# Tuning a minibinder against a DUF2057 protein

The surface this minibinder covers has two main parts: an exposed β-strand with its neighbouring side chains, and a loop carrying an isoleucine between two threonines. Both belong to a DUF2057 domain-containing protein from Aeromonadales.

Target sequence: MKLRVTLAALAAAGLCFGATAATFEAEQPYQIFLVNGEKTANTITKNIHKVTLNEGKNQLAIGYTNDYSNRSEVRVLNGEPVIIELDNVPADAELTIEYNKPLNYQLARQFLREQAAQLTVVDKRTGQPVDAELSTIPMPAGLDTAGGIQQHLKESRQAFNGRTEAAVAAAQEKFGDAVVDADAMEMLQHWWNAADADTRRAFQIWAIQQQ

Starting binder, 73 residues: MSFEDVFSPEEILEAYREYKGNERKMYRVLAFNAYSRLEGGDFEINYEDSRKFLRELKRFVKRIIEEVEEEEE

The predicted pose of the binder on its target:
Amino acid sequence: MKLRVTLAALAAAGLCFGATAATFEAEQPYQIFLVNGEKTANTITKNIHKVTLNEGKNQLAIGYTNDYSNRSEVRVLNGEPVIIELDNVPADAELTIEYNKPLNYQLARQFLREQAAQLTVVDKRTGQPVDAELSTIPMPAGLDTAGGIQQHLKESRQAFNGRTEAAVAAAQEKFGDAVVDADAMEMLQHWWNAADADTRRAFQIWAIQQQ
Amino acid sequence: MSFEDVFSPEEILEAYREYKGNERKMYRVLAFNAYSRLEGGDFEINYEDSRKFLRELKRFVKRIIEEVEEEEE
Repeated sequence: MKLRVTLAALAAAGLCFGATAATFEAEQPYQIFLVNGEKTANTITKNIHKVTLNEGKNQLAIGYTNDYSNRSEVRVLNGEPVIIELDNVPADAELTIEYNKPLNYQLARQFLREQAAQLTVVDKRTGQPVDAELSTIPMPAGLDTAGGIQQHLKESRQAFNGRTEAAVAAAQEKFGDAVVDADAMEMLQHWWNAADADTRRAFQIWAIQQQ
Repeated sequence: MSFEDVFSPEEILEAYREYKGNERKMYRVLAFNAYSRLEGGDFEINYEDSRKFLRELKRFVKRIIEEVEEEEE
């Protein structure tokens, strides 16, 4: 009699296994600096080449770094960071980048000048390109490349913000498509009206301190 | 220019622990990271200057490791 209950418990435990997440992989000489606005765990001894993505919208920042030294000189080539915007990532996608890998230093320099136009994001499961928007940003100043990318995206208003996307979607549902182009005052009023009393109070205190 | 502006002590110690027993690889990894960080773009240095660079890097790394070992004693 008790054996049947045990089998049911095992079956239920089995349902928790096998969940997969969408992934993005960039082979050397690329590394991944950011995923959805957050730094990857790059260290001095290990670069990150694979990350987990969310279903739907994602943003990545990647960079090319390669050693082209010869007998006469040390040569290290860094590409400008590439920002990859992905709108509709399936839950189990296995994404990567494809490009004609440059064979030498001179070809690599040429490749990096038009890098964004020469990379394709591909789903490894289907072999098909996926919709992606690629651009480059100026090489960040300083030693913290990922932090410099974050700062640049913030200053140029390109920072990934899941709250902002959800907020825009909620505003579009309530007020229609015109809200996507709404000015700052209209967006502020929307969020003020959606906020609870504690949030409104915290915002008022913050606003007074900005004067 | 100072290597204190290129690496944190924690990064030096990470490389030291990771490549203990392979000092040549440790210095190759550290030099590559320094070259990448110093220019932010296309970095090029002649062989003579690269040897001087490596000597200075080795001096810096040894100083950092010795300072940490003294503090642990």

At the start, binder residues Gly41 to Tyr47 pair backbone to backbone with the target's Ser72 to Asn78. The binder's second helix lays Phe32 and Tyr35 against target Val76 and its neighbours, while its first helix meets the target loop, Thr43 to Thr45.

All structures here are models, and every verdict on binding is predicted from them rather than measured. Each variant is built on the best design so far, called the baseline, and mutations always refer to the binder.

## 1. E39G and G40K

Q: What happens with E39G and G40K, where the second helix runs into a loop?

A: The pair is predicted to be helpful and becomes the baseline. Glu39 has no lasting target contact, whereas Gly39 grazes target Asn78. Lys40 rests against target Met139, which Gly40 only brushes, although binder Asp42 loses contact with target Leu77. Either mutation could supply the gain.

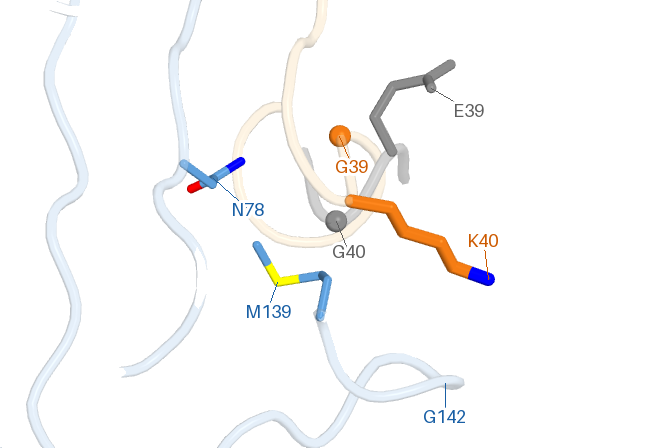
E39G and G40K, with old side chains in gray, new ones in orange, and target Asn78, Met139 and Gly142 in blue. The close-ups each come from a single predicted structure, whose polar contacts are dashed; only those that persist from model to model count as bonds in the text.

## 2. F7V and Y35R

Q: How does the binder fare when F7V and Y35R replace two aromatic residues?

A: It scores far below the baseline, which stays. Beforehand, Phe7, ahead of the first helix, touches target Ile44, and Tyr35 covers target Val74 and Val76. The variant cannot be placed reliably on the target, so lost hydrophobic packing is only a plausible explanation.

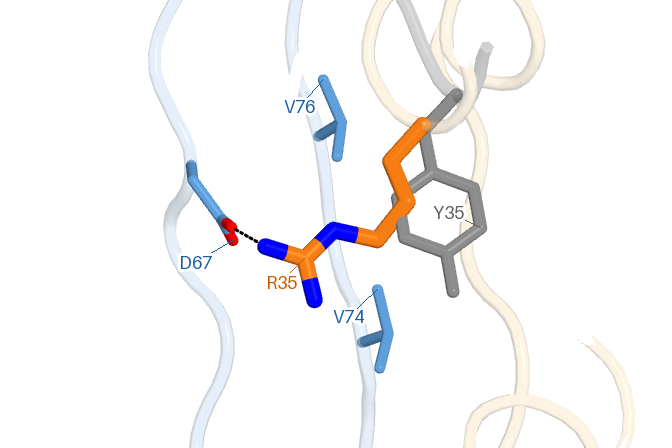
Y35R with target Asp67, Val74 and Val76.

## 3. S36M and F43I

Q: What about S36M in the second helix, with F43I in the strand?

A: The combination is predicted to be harmful and is dropped. Ser36 hydrogen-bonds to target Asn78 through both backbone and side chain, while Met36 instead leans on target Thr65. Ile43 preserves the backbone bond to target Val76. Methionine may be too bulky here, though its effect is not isolated.

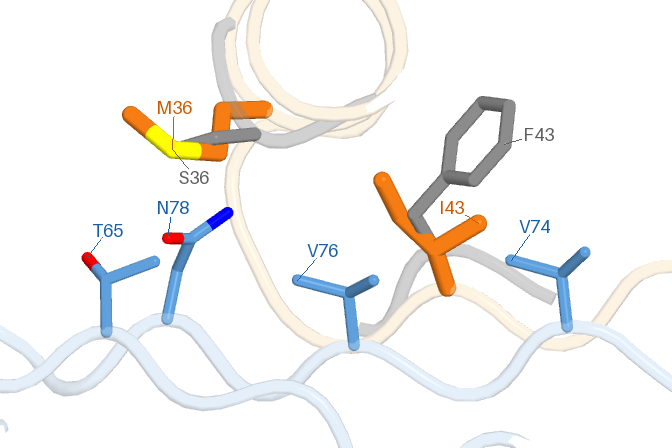
F43I and S36M with target Thr65, Val74, Val76 and Asn78.

## 4. E14S and Y47E

Q: Where do E14S in the first helix and Y47E in the third leave the design?

A: It scores below the baseline, so neither is kept. Glu14 lies along the target loop and hydrogen-bonds to its Thr43 and Thr45, but the shorter serine holds no steady contact. Glu47 retains the backbone bond to target Ser72. Both the lost loop contacts and a new negative charge near target Glu73 could contribute.

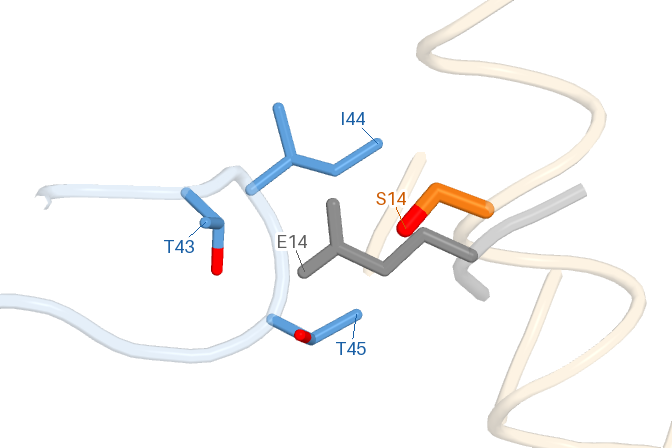
E14S with target Thr43, Ile44 and Thr45.

## 5. D5H and V29M

Q: What follows from D5H near the N-terminus and V29M in the second helix?

A: They are predicted to be harmless, but are not adopted. His5, like Asp5, just brushes target Leu143. Met29 makes fuller contact with target Ile44 than valine does, while binder Asn33 loses its hydrogen bond to that residue's backbone. The two effects may cancel.

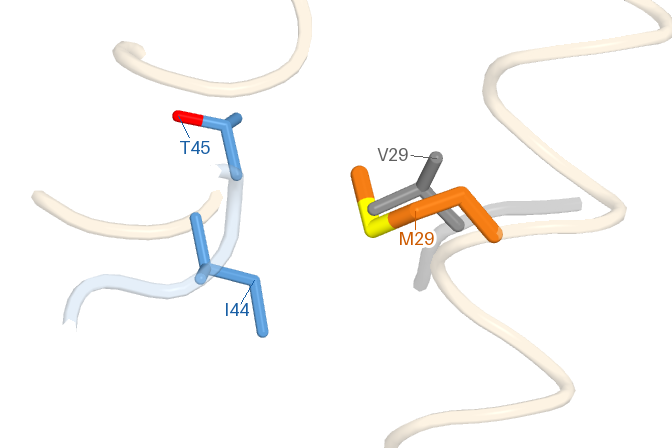
V29M with target Ile44 and Thr45.

## 6. Y19I and F32T

Q: How do the β-branched replacements Y19I and F32T perform?

A: The variant scores below the baseline and is set aside. In the baseline, Tyr19 of the first helix meets target Thr45, and Phe32 spans target Thr65, Asp67 and Val76. No trustworthy bound arrangement emerges for the variant. Its smaller side chains may cover less surface, and β-branching may also suit these helices poorly.

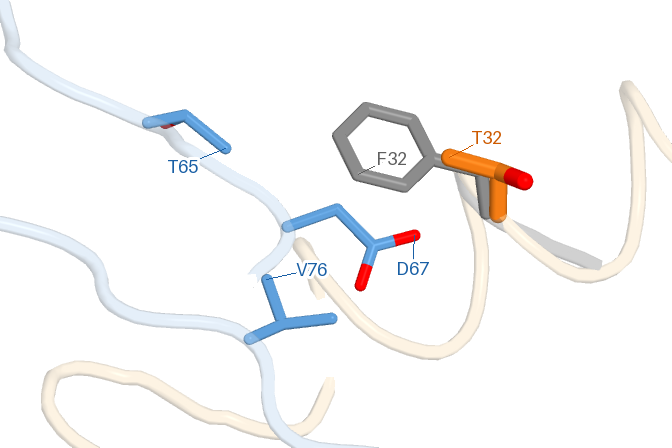
F32T with target Thr65, Asp67 and Val76.

## 7. G39Q

Q: What does G39Q do at the end of the second helix?

A: It is predicted to be harmful, so Gly39 stays. A glancing contact with target Asn78 becomes a backbone hydrogen bond, binder Lys40 bonds to target Thr145, and binder Asp42 regains target Leu77. These added contacts do not explain the decline.

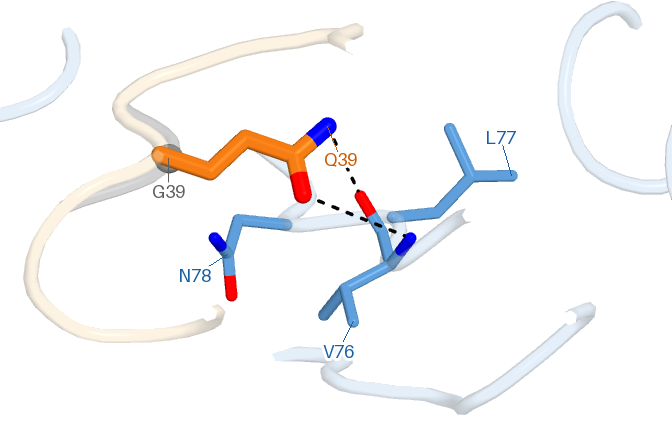
G39Q with target Val76, Leu77 and Asn78.

## 8. K20P

Q: What is the effect of K20P, in the loop after the first helix?

A: The variant scores about level with the baseline and is not carried forward. Neither lysine nor proline steadily touches the target, and the loop seems to accept proline's restricted backbone. Elsewhere, binder Phe43 picks up a contact with target Val74.

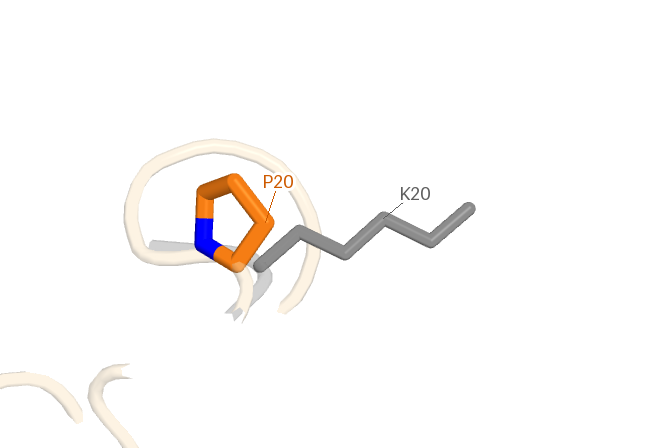
K20P, with no target residue near enough to draw.

## 9. R37K and N46Y

Q: How does R37K in the second helix combine with N46Y in the strand?

A: Together they are predicted to be harmful, and the baseline stands. Arg37 skims target Ile44 and Leu143, and Lys37 only the latter. Position 46 stays in faint contact with target Ser72 and Glu73. Such small differences leave the cause unclear.

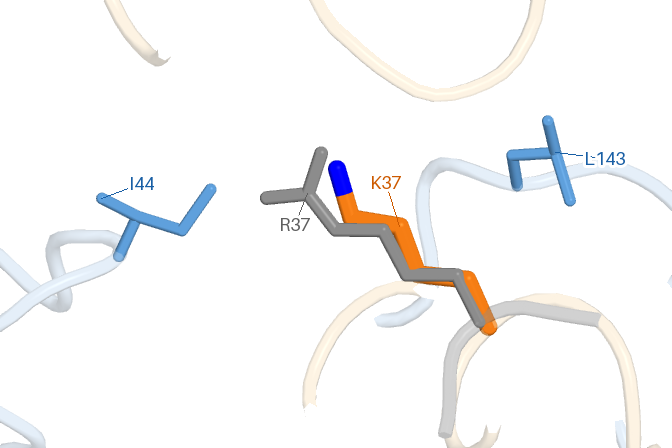
R37K with target Ile44 and Leu143.

## 10. E44K and Y47R

Q: What happens when E44K and Y47R add positive charge along the paired segment?

A: The variant scores above the baseline and replaces it. Glu44 sits near the like-charged target Glu73, and Lys44 removes that pairing while still touching target Arg75. Arg47 keeps the backbone bond to target Ser72, adds a hydrogen bond to the backbone of target Asn70, and lies against Ser72 and Glu73. Binder Asp42 also gains packing with target Leu77 and Tyr105. Reduced repulsion and arginine's reach may both matter.

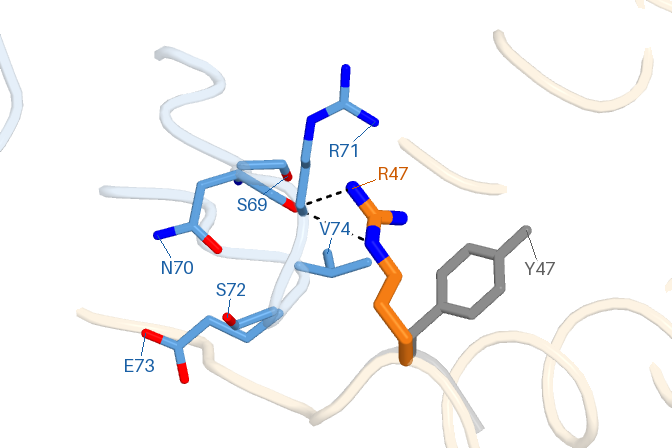
Y47R with target residues Ser69 through Val74.

## 11. V29F and Y35R

Q: How does the second helix respond to V29F with Y35R?

A: The pair is predicted to be very harmful and is discarded. Phe29 presses on target Ile44 and Thr45, where valine only grazes Ile44, and Arg35 still reaches target Val74 and Val76. However, binder Tyr19 leaves target Thr45, binder Asn33 loses its bond to Ile44, and binder Arg47 leaves target Glu73. The new ring may crowd the loop, while charged arginine may be a poor partner for valines.

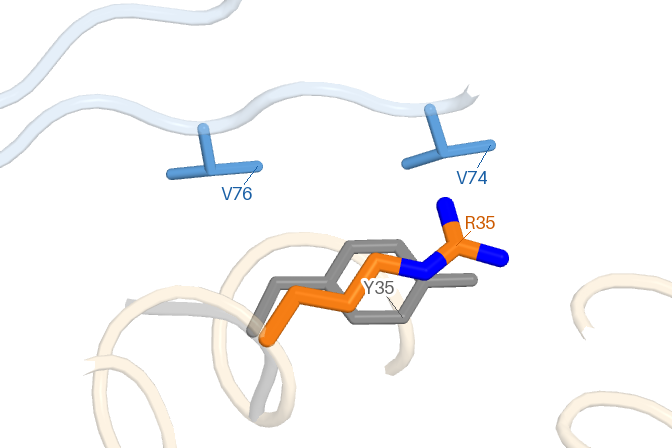
Y35R with target Val74 and Val76.

## 12. Y35I and G41H

Q: What comes of Y35I together with G41H, just before the strand?

A: This variant scores below the baseline and is not kept. Ile35 touches target Val76 but, unlike tyrosine, misses Val74. His41 maintains the backbone pairing with target Asn78 and reaches target Met139, and binder Gly39 gains a backbone bond to Asn78. Reduced cover of the valines, or the loss of glycine's flexibility, may outweigh these additions.

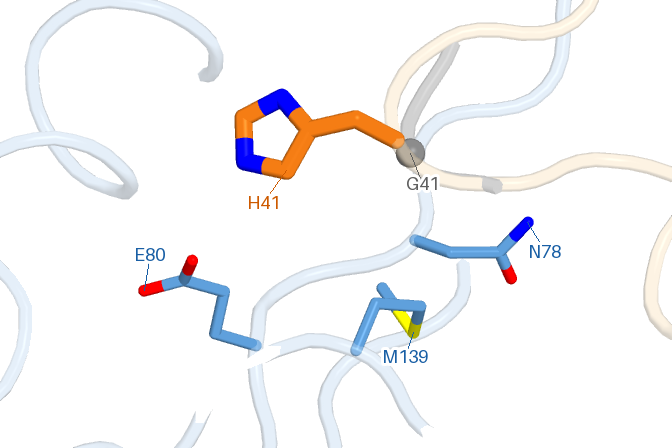
G41H with target Asn78, Glu80 and Met139.

## 13. F43L

Q: What does F43L do in the middle of the strand?

A: It is predicted to be harmless, and the baseline keeps Phe43. The backbone bond to target Val76 survives. Binder Lys44 gains contact with target Glu73 as binder Ile45 loses its packing against target Val74. Position 43 appears to act mainly through its backbone.

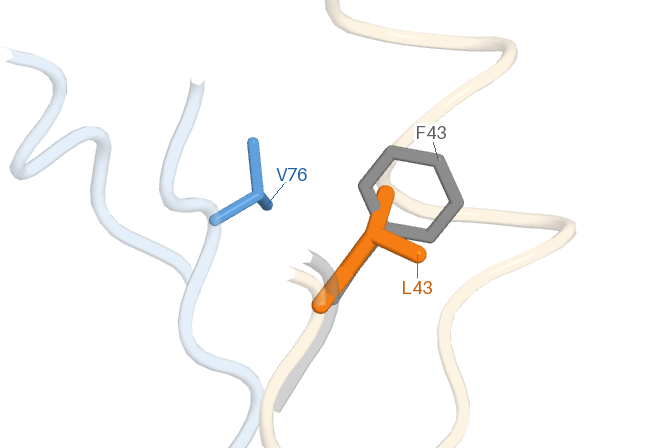
F43L with target Val76.

## 14. K40G and N46S

Q: How does the design fare when K40G and N46S trim two side chains?

A: It scores above the baseline, and both mutations are carried forward. In the outgoing baseline, Lys40 touches target Met139 and hydrogen-bonds to the backbones of target Pro140 and Gly142. Gly40 merely brushes target Asn78 and Met139. Ser46, like asparagine, skims target Ser72 and Glu73, while binder Arg47 gains target Val74. The contacts do not clearly explain the gain, though glycine may ease the turn into the strand.

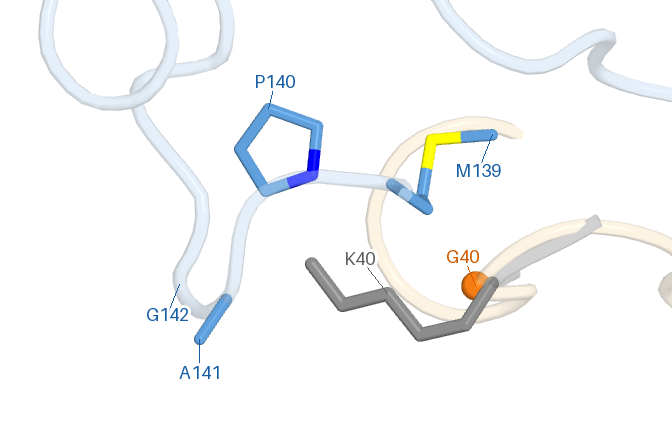
K40G with target Met139, Pro140, Ala141 and Gly142.

## 15. Y35R

Q: What does Y35R do on its own?

A: It is predicted to be harmful, so Tyr35 remains. Arginine still contacts target Val74 and Val76, but binder Glu14 loses target Ile44 and binder Arg47 loses target Glu73. An aromatic ring probably suits this nonpolar patch better than a charged chain. The drop is smaller than in variants 2 and 11, suggesting that F7V and V29F add costs, although the baselines differ.

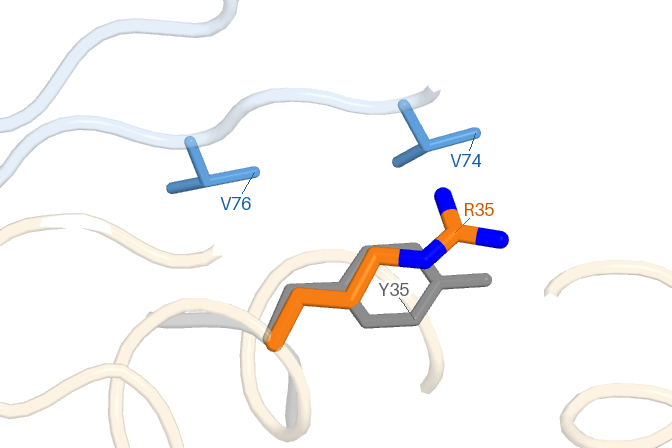
Y35R beside target Val74 and Val76.

## 16. F32D

Q: What happens when F32D puts a carboxylate on the second helix?

A: The variant scores far below the baseline and is rejected. Phe32 covers target Thr65, Asp67 and Val76, whereas Asp32 gives up that packing and sits close to the negative Asp67. Lost surface contact and charge repulsion probably compound each other.

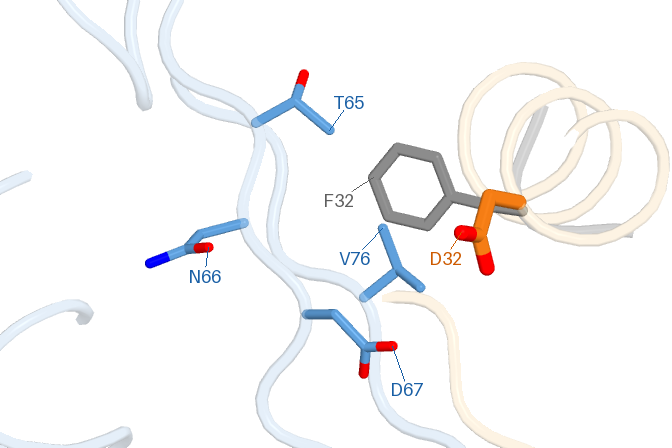
F32D with target Thr65, Asn66, Asp67 and Val76.

## 17. S36A

Q: What is the effect of S36A, which removes a hydroxyl from the second helix?

A: It is predicted to be helpful and joins the baseline. Ala36 gives up serine's side-chain hydrogen bond to target Asn78 but keeps the backbone one, so no new contact explains the gain. Alanine's preference for helices may be responsible, with a size that fits where methionine may not.

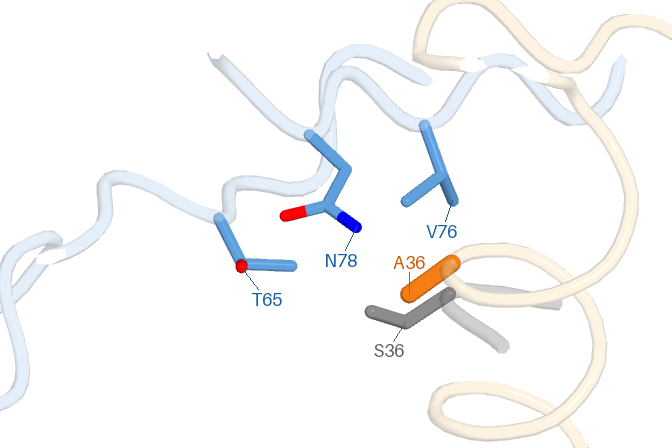
S36A with target Thr65, Val76 and Asn78.

## The resulting design

Variant 17 is the best overall and scores far above the start, with a confidently predicted interface. It carries S36A, E39G, E44K, N46S and Y47R, and position 40 is glycine again.

Final sequence: MSFEDVFSPEEILEAYREYKGNERKMYRVLAFNAYARLGGGDFKISREDSRKFLRELKRFVKRIIEEVEEEEE

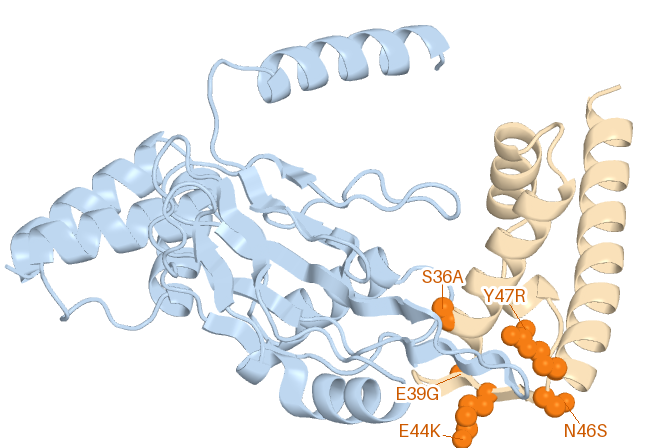
The final complex, with the target in pale blue, the binder in pale orange, and side chains that differ from the start as orange spheres.

## What this target wants

The predictions favor a binder whose positions 41, 43, 45 and 47 pair through the backbone with target Asn78, Val76, Val74 and Ser72. Alongside, they favor aromatic residues at binder positions 32 and 35, covering the patch around target Val76. Binder Glu14, Tyr19 and Asn33 hold the target's Ile44 loop in the model, and binder Asp42 forms a salt bridge with target Arg109, though none is tested alone.

They also favor small binder residues approaching the strand: alanine at 36 and glycine at 39. Lys44 with Arg47, and Gly40 with Ser46, are supported as pairs, and position 43 accepts leucine as well as phenylalanine.

The predictions argue against aspartate at 32, arginine at 35 and glutamine at 39, and less certainly against a ring at 29, bulk at 36 or negative charge near target Glu73. Extra hydrogen bonds alone are a poor guide to predicted binding here.